The target was the plasmid p 4b orf-3-like protein from Cyanobacteriota.

Target sequence: MANDRIYQVKLTLTDSEPSIWRRLLVSANTSLEELHRIVQIAMGWQNLSSYHYRIGKQRSDTEPCLLQMPLNEIIRDDLVRFCYVYDLRDGWFHTIEVEMILPADPQGNYPHCVTGELRCPPEGCGGIWGYNELLEILDDPDDPQHLVRWDEVGGDFDPEYFDLGLVNMQLHSG

Starting minibinder sequence: GPNDFYLKVVENDDGSLSLIRVENGEQIGPPLIITDEDKIEFLLDVLPSEDDDDVKDILRSFAPDLPDDFRVIRELR

Here is the predicted structure of the unmutated complex.
Amino acid sequence: MANDRIYQVKLTLTDSEPSIWRRLLVSANTSLEELHRIVQIAMGWQNLSSYHYRIGKQRSDTEPCLLQMPLNEIIRDDLVRFCYVYDLRDGWFHTIEVEMILPADPQGNYPHCVTGELRCPPEGCGGIWGYNELLEILDDPDDPQHLVRWDEVGGDFDPEYFDLGLVNMQLHSG
Amino acid sequence: GPNDFYLKVVENDDGSLSLIRVENGEQIGPPLIITDEDKIEFLLDVLPSEDDDDVKDILRSFAPDLPDDFRVIRELR
């Protein structure tokens, strides 16, 4: 019974403003390594860089065995929130917070993304500050980098774009 | 162009960090305040290696408008 539980988690890109986030349904048996892949899909990233978790005083970059632990061995009454860091150079810090614990729906398909907001920043853009700087440059035709930056993002960049259907298609096919 | 650029990292009394960009003795813009505990611990872990180019690239994700070459100054409160 406990092993068929589903965690509803909120994944938030730390210090993003307006807030960039996803709400996910994942099995309580999901390992931290599996969670990394789920996060990559939900954020639209290509798993090209290193990652680690920061959980209370523990870190998976110094204690790699944490990556094999399932969420139900990590989440406790006094620890329902932890940090996921992707790409040490860009420094994409995320808060992962357990919002609810639910019974599995026999008709459900997990992992599943319930909803989310905003486009995740492109990999390589320099973290939250690099992304904010990119957005300012894209919005200012007089900036010396305006045309170069638009070319780098492909000439069509929408910071509010989020395709829930595509995310779920990818989550369910994995 | 500026000849002397520092990123000053100040640990505040409440445990937060202030990142202050200084160019030729003049503060550029307001302090950037970091209150997220995981970011604070991460940044303090990387600061002892501030001469490493990889570490300086990481610091660009914490503060905007850093030049190609800069120094890092750490002040504890």
């Amino acid at each position: 019974m406990a092993n068929d539980r589903i965690y509803q988690v909120k994944l938030t890109l730390t210090d993003s403003e307006p807030s960039i986030w996803r709400r996910l349904l994942v099995s309580a048996n999901t390992s931290l390594e599996e969670l990394h892949r789920i996060v990559q899909i939900a954020m639209g990233w290509q798993n090209l860089s290193s990652y680690h978790y920061r959980i209370g005083k523990q870190r998976s970059d110094t204690e790699p065995c944490l990556l094999q632990m399932p969420l139900n061995e990590i989440i406790r009454d006094d620890l329902v929130r932890f940090c996921y860091v992707y790409d040490l150079r860009d420094g994409w810090f995320h808060t992962i917070e357990v919002e609810m614990i639910l019974p599995a729906d026999p008709q459900g398909n997990y992992p599943h993304c319930v909803t989310g907001e905003l486009r995740c920043p492109p990999e390589g853009c320099g973290g939250i500050w690099g992304y904010n700087e990119l957005l300012e440059i894209l919005d200012d035709p007089d900036d010396p980098q305006h045309l170069v930056r638009w070319d780098e993002v492909g000439g069509d960049f929408d910071p509010e774009y989020f395709d829930l259907g595509l995310v779920n298609m990818q989550l369910h096919s994995g | 162009g500026p000849n002397d650029f520092y990123l000053k990292v100040v640990e505040n009394d409440d445990g937060s960090l202030s990142l202050i960009r200084v160019e030729n003795g003049e503060q550029i813009g307001p302090p950037l305040i970091i209150t997220d505990e995981d970011k604070i611990e991460f940044l303090l872990d990387v600061l002892p290696s501030e001469d490493d180019d990889d570490v300086k690239d990481i610091l660009r994700s914490f503060a905007p408008d850093l030049p190609d070459d800069f120094r890092v100054i750490r002040e504890l409160r």

All structures and binding effects were computed with a model, and none was measured.

The first design took the starting binder as its parent and put glutamate in place of Asp36 and asparagine in place of Asp65. The modelled complex seemed far more loosely bound. Both positions lay in loops, where Asp36 had rested against the target's Thr14 and Asp65 had sat near its similarly charged Glu133. The variant could not be placed reliably, so neither substitution could be singled out.

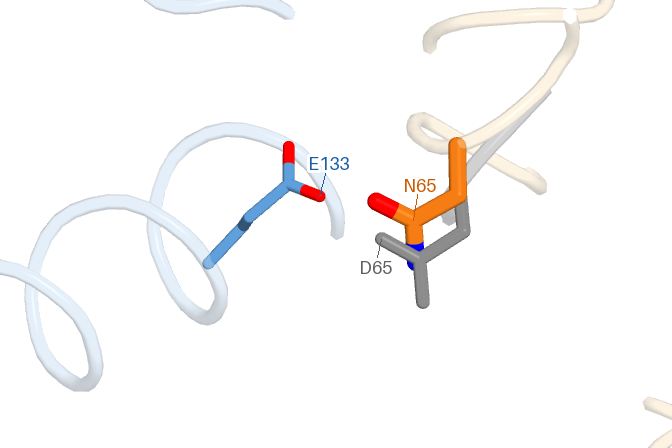
Asparagine in place of Asp65 near target Glu133, overlaid on the parent's pose, with the old side chain gray, the new one orange and the target blue. The close-ups each come from a single predicted structure, whose polar contacts are dashed; the description keeps to bonds found in a majority of the models.

With glycine in place of Asp36 and alanine in place of Glu41, predicted affinity fell sharply. Glu41, in the binder's first helix, had formed a salt bridge with the target's Arg54. Alanine could not supply that charge, and glycine left no side chain to meet target Thr14, but the binding mode was too uncertain to apportion the loss.

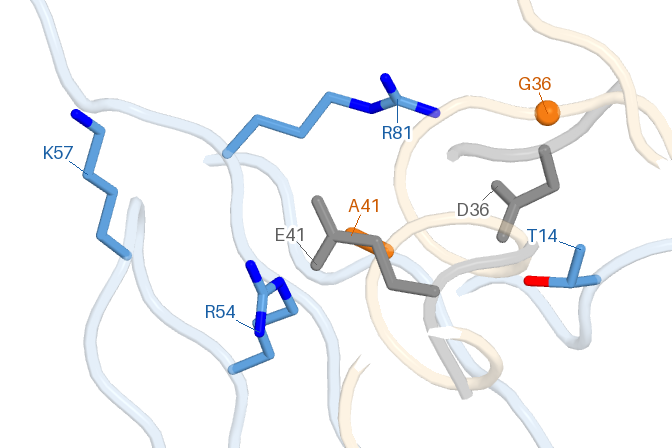
Alanine in place of Glu41 and glycine in place of Asp36, with target Thr14, Arg54, Lys57 and Arg81.

A design with isoleucine in place of Lys39 and valine in place of Asp65 was predicted to bind much less strongly than the parent. From the first helix, Lys39 had lain against the target's Thr14 and Phe93 and paired with its Asp15. No dependable arrangement emerged. Losing that charge pair may have hurt, as may the change to the loop.

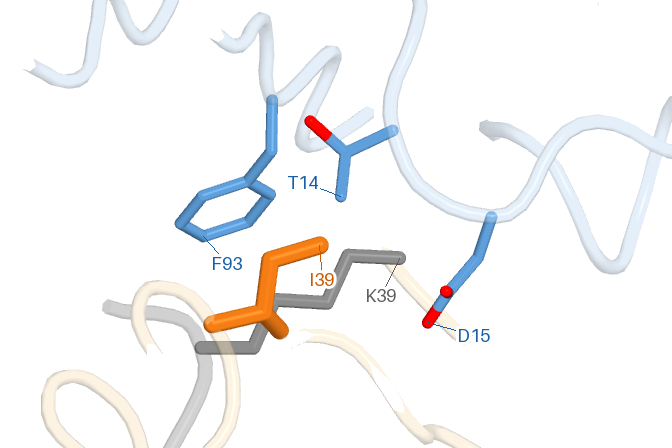
Isoleucine in place of Lys39, with target Thr14, Asp15 and Phe93.

The predicted verdict on leucine in place of Lys39, together with lysine in place of Arg60, was much worse. Arg60, in the second helix, had only grazed the target's Gly126, and lysine kept its charge. The placement was unreliable, but suspicion leaned toward leucine, which could not pair with target Asp15.

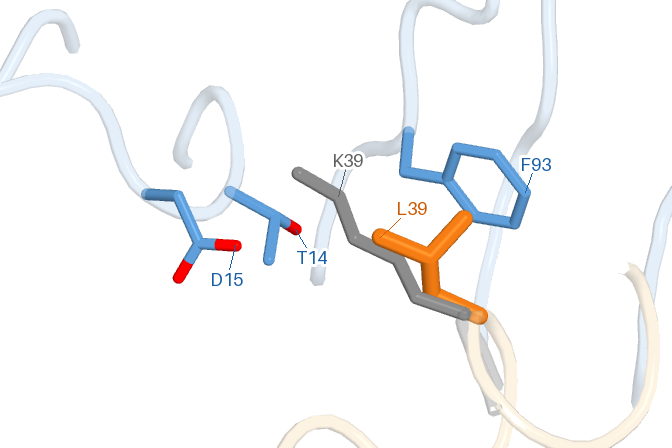
Leucine in place of Lys39, overlaid on the parent's pose, with target Thr14, Asp15 and Phe93.

Arginine in place of Lys39 and leucine in place of Phe62 were modelled next, and appeared to impair binding severely. Phe62, in the second helix, had packed against the target's Phe93, and its backbone had hydrogen-bonded to target Trp129. Arginine preserved a positive charge while leucine removed an aromatic ring, but the new contacts remained unresolved.

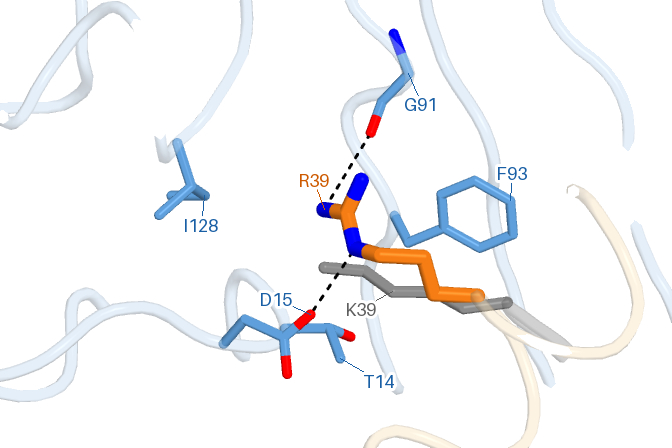
Arginine in place of Lys39, with target Thr14, Asp15, Gly91, Phe93 and Ile128.

With methionine in place of Phe42 and histidine in place of Ser61, the computed complex looked much looser. Phe42, in the first helix, had covered the target's hydrophobic Leu88 and Phe93. Ser61, in the second, had nestled against target Asp90 and hydrogen-bonded to its backbone. Losing a flat ring or crowding the target's loop might explain why no clear fit was found.

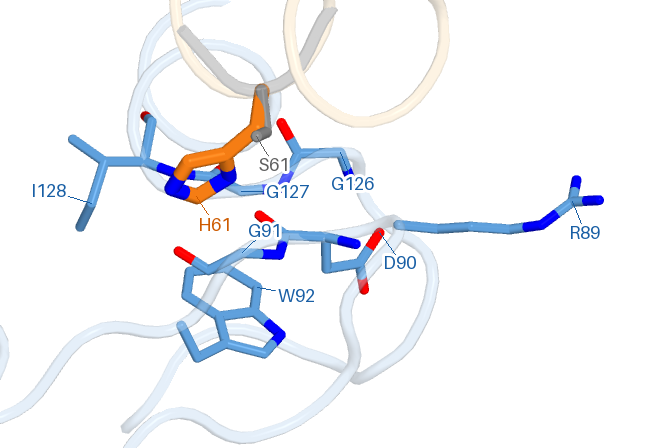
Histidine in place of Ser61, overlaid on the parent's pose, with target residues including Arg89, Asp90 and Gly91.

Given only serine in place of Asp65, affinity was expected to drop steeply. Removing a negative charge near the target's Glu133 should have eased repulsion, yet the model could no longer position the binder with confidence. The contacts did not explain this, though the aspartate may have helped shape its own loop.

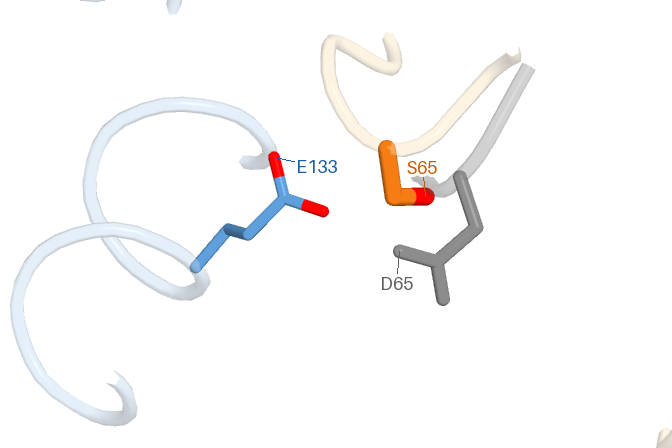
Serine in place of Asp65, overlaid on the parent's pose, with target Glu133.

The variant with arginine in place of Gln27 and valine in place of Lys39 seemed, in the model, to bind far more weakly than the parent. Gln27 lay in a loop with no lasting target contact. The docking was uncertain, but valine, like isoleucine and leucine, gave up the salt bridge to target Asp15, making it the likelier cause.

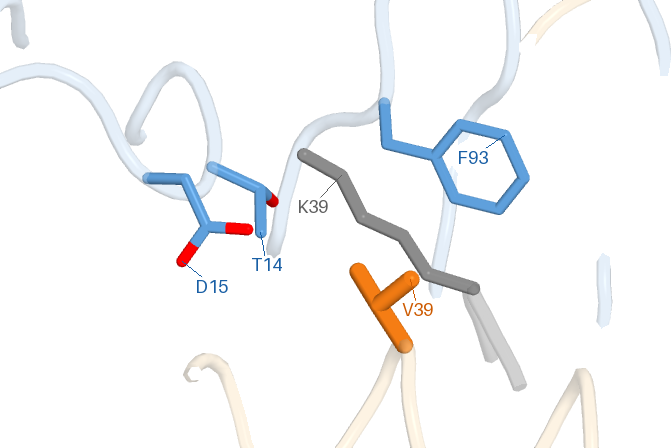
Valine in place of Lys39, with target Thr14, Asp15 and Phe93.

In a word, the prediction for arginine in place of Lys39, this time alone, was worse. The charge that had paired with target Asp15 remained, but no trustworthy binding mode was found. Positive charge by itself was apparently not enough in this parent. The milder loss suggested that leucine at binder position 62 had added to the earlier damage.

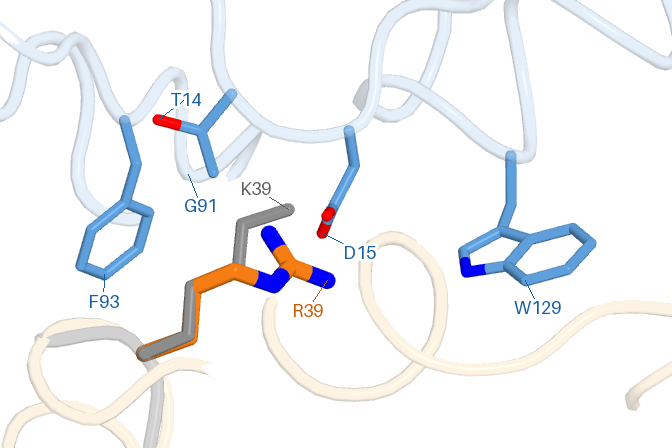
Arginine in place of Lys39, with target Thr14, Asp15, Gly91, Phe93 and Trp129.

Isoleucine in place of Asp38 and asparagine in place of Arg60 appeared to weaken modelled binding greatly. Asp38, in the first helix, had packed against the target's Cys83 and Phe93, whereas Arg60 had been peripheral. Those target residues might have seemed suited to a hydrophobic partner, but the design had no settled placement, and the old contacts gave no explanation.

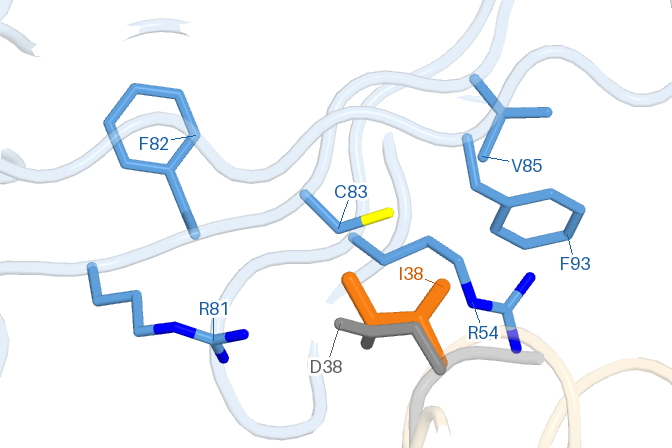
Isoleucine in place of Asp38, overlaid on the parent's pose, with target residues including Arg54, Cys83 and Phe93.

With isoleucine in place of Pro64, the complex was predicted to be far more loosely bound. This loop proline had lain against the target's Trp129. Isoleucine was also hydrophobic, yet gave no convincing arrangement, suggesting that proline's ring or its restraint on the backbone mattered.

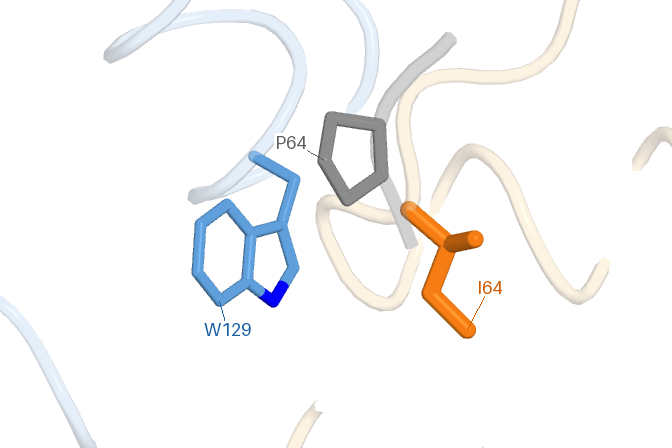
Isoleucine in place of Pro64, overlaid on the parent's pose, with target Trp129.

With tyrosine in place of Asp36 and glutamate in place of Asp54, expected affinity decreased. The binder's Asp54, in the second helix, had formed a salt bridge with target Arg89. Glutamate kept that charge on a longer arm, while tyrosine added bulk at the position facing target Thr14. The fit was uncertain, and either could have been responsible.

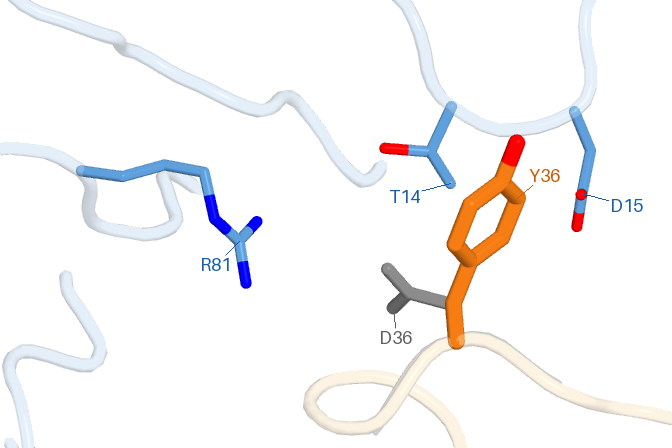
Tyrosine in place of Asp36, with target Thr14, Asp15 and Arg81.

The design with asparagine in place of Asp38 and aspartate in place of Glu41 was predicted to bind more strongly than the parent. Asn38 kept the packing against the target's Cys83 and Phe93 and also met its Arg54. The shorter Asp41 gave up the salt bridge and only brushed Arg54. A neutral amide may have sat more comfortably beside the nonpolar residues than a carboxylate, though the substitutions were not separated. Both were carried into the new parent.

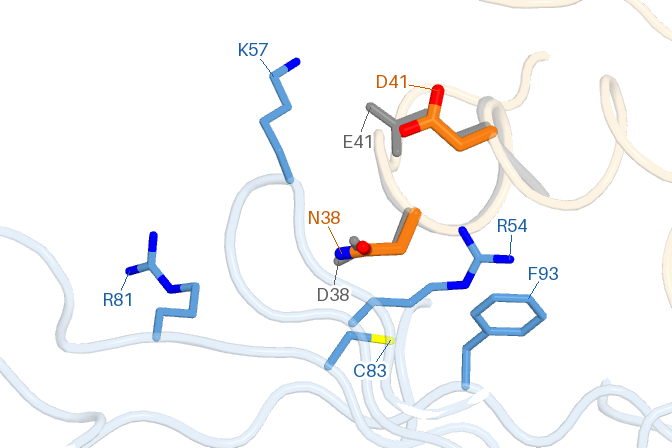
Asparagine in place of Asp38 and aspartate in place of Glu41, with target Arg54, Lys57, Arg81, Cys83 and Phe93.

For isoleucine in place of Leu47 and aspartate in place of Ser61, the computed verdict was far worse. Leu47, in the first helix, had made no persistent target contact, while Ser61 had rested on the target's Asp90. The new arrangement was unclear, but a larger, negative side chain beside that aspartate was a plausible liability.

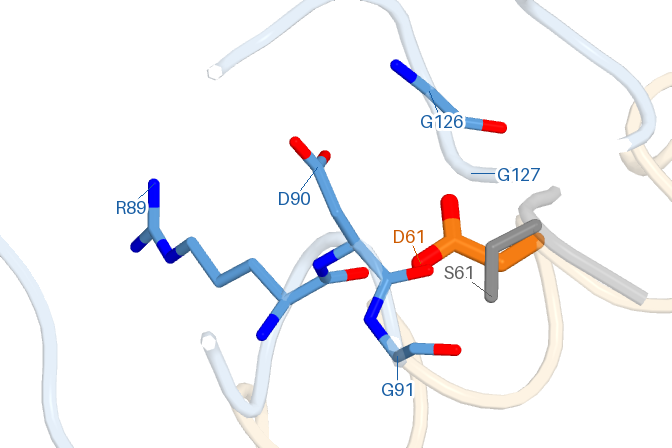
Aspartate in place of Ser61, with target Arg89, Asp90, Gly91, Gly126 and Gly127.

Arginine in place of Lys39, combined with tyrosine in place of Phe62, appeared to enhance binding in the model. Arg39 kept the target's Asp15 and Phe93 as partners. It let go of Thr14, whose backbone Lys39 had hydrogen-bonded in this parent, and instead bonded to the backbone of Gly91 and packed against Trp129. Tyr62 also lay against Trp129, losing phenylalanine's Phe93 contact and backbone hydrogen bond, and the binder's Ile34 joined them.

Closer packing around the target's tryptophan may have driven the gain. Since arginine alone had hurt in the starting binder, any benefit from it probably depended on Tyr62, on Asn38 and Asp41, or on their combination. This design became the parent.

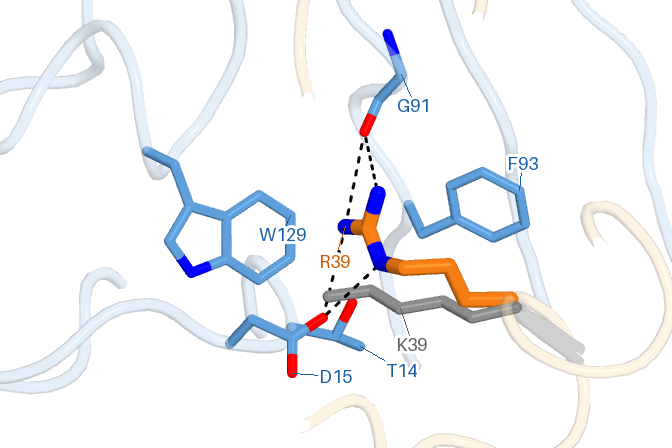
Arginine in place of Lys39, with target Thr14, Asp15, Gly91, Phe93 and Trp129.

With arginine in place of Leu32, the modelled complex seemed more tightly bound. Both side chains packed against the target's Trp129 from the binder's third strand, but arginine could also offer a positive charge to the aromatic ring, which may have helped. Elsewhere, the binder's Pro64 gained contact with target Gly130, and its Asp65 no longer sat close to target Glu133. Arg32 was carried forward.

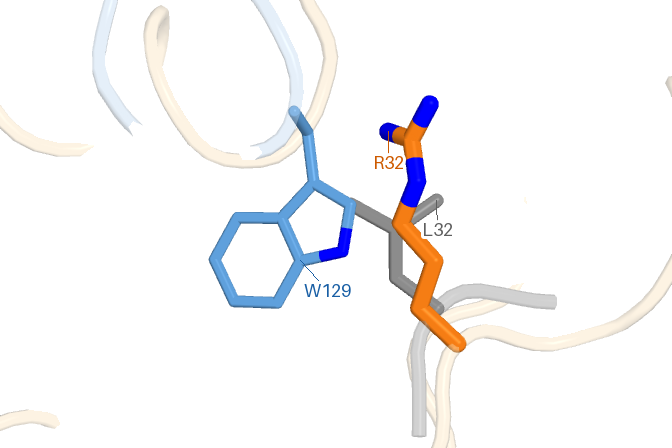
Arginine in place of Leu32, with target Trp129.

With glycine in place of Asp4 and serine in place of Asp65, predicted affinity dropped heavily. Asp4, in a loop, had no regular target partner, and Asp65 now scarcely reached target Glu133. The variant's placement was unreliable and the old contacts offered no reason, although serine at position 65 had already been damaging alone.

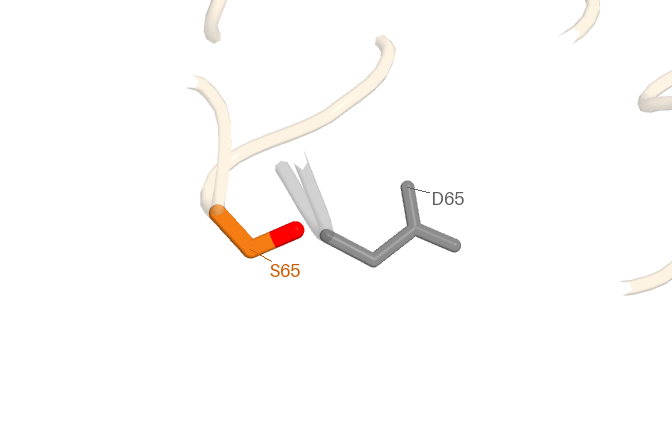
Serine in place of Asp65, with no target residue near enough to be drawn.

The variant with aspartate in place of both Asn38 and Ser61 was predicted to bind far less strongly than the parent. Asn38 had packed against the target's Arg54, Cys83 and Phe93, while Ser61 had touched its Asp90 and hydrogen-bonded to the backbone of its Arg89. No firm binding mode emerged. Restoring a charge beside the nonpolar patch, adding one beside Asp90, or both may have been costly.

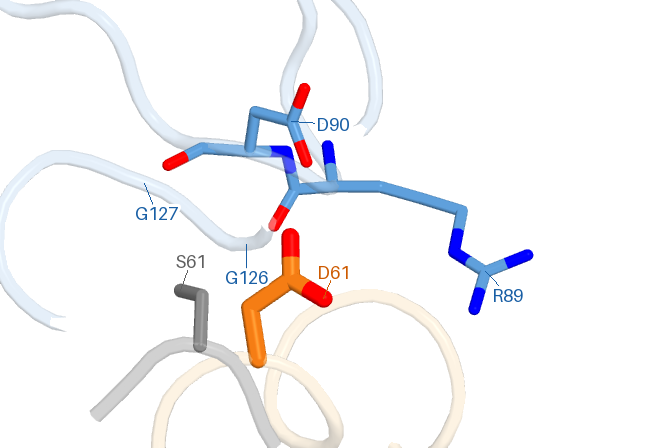
Aspartate in place of Ser61, with target Arg89, Asp90, Gly126 and Gly127.

The best design overall carried Arg32, Asn38, Arg39, Asp41 and Tyr62. Its interface was modelled with confidence, and it was predicted to bind far better than the starting binder.

Final sequence: GPNDFYLKVVENDDGSLSLIRVENGEQIGPPRIITDENRIDFLLDVLPSEDDDDVKDILRSYAPDLPDDFRVIRELR

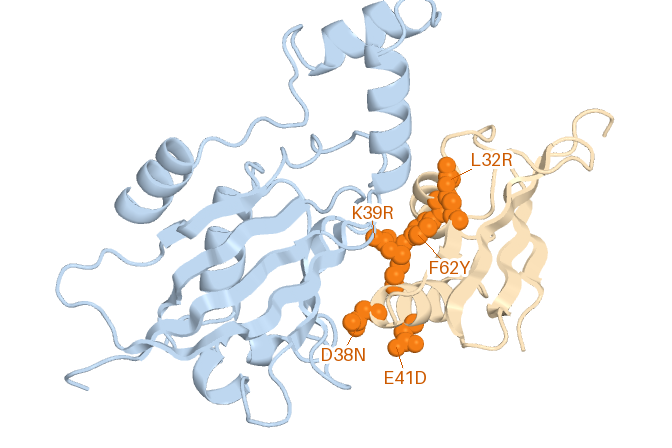
The whole final complex, with the target pale blue, the binder pale orange and the side chains that differ from the start as orange spheres.

The predictions favored a binder that surrounded the target's Trp129 with rings and long or hydrophobic side chains, here Arg32, Ile34, Arg39, Tyr62 and Pro64. The target's Leu88 and Phe93 were served by the binder's hydrophobic Phe42, with Ile58 on Leu88 and a small, neutral Asn38 beside Cys83 and Phe93. Charge pairs completed the interface, joining binder Arg39 to target Asp15, binder Asp45 to target Arg59 and binder Asp57 to target Arg89. Arginine at 39 was favored only in the company of Asn38, Asp41 and Tyr62. A small hydrogen-bonding serine at binder position 61 suited the target's loop at Arg89 and Asp90.

The predictions argued against aliphatic residues at binder position 39, bulk or negative charge at 61, and replacing Asp36, which rested on target Thr14, though all of these were tried only in pairs. The clearest warnings came from single substitutions at Pro64 and Asp65, which favored leaving that binder loop intact, even where a nearby like charge made it look improvable.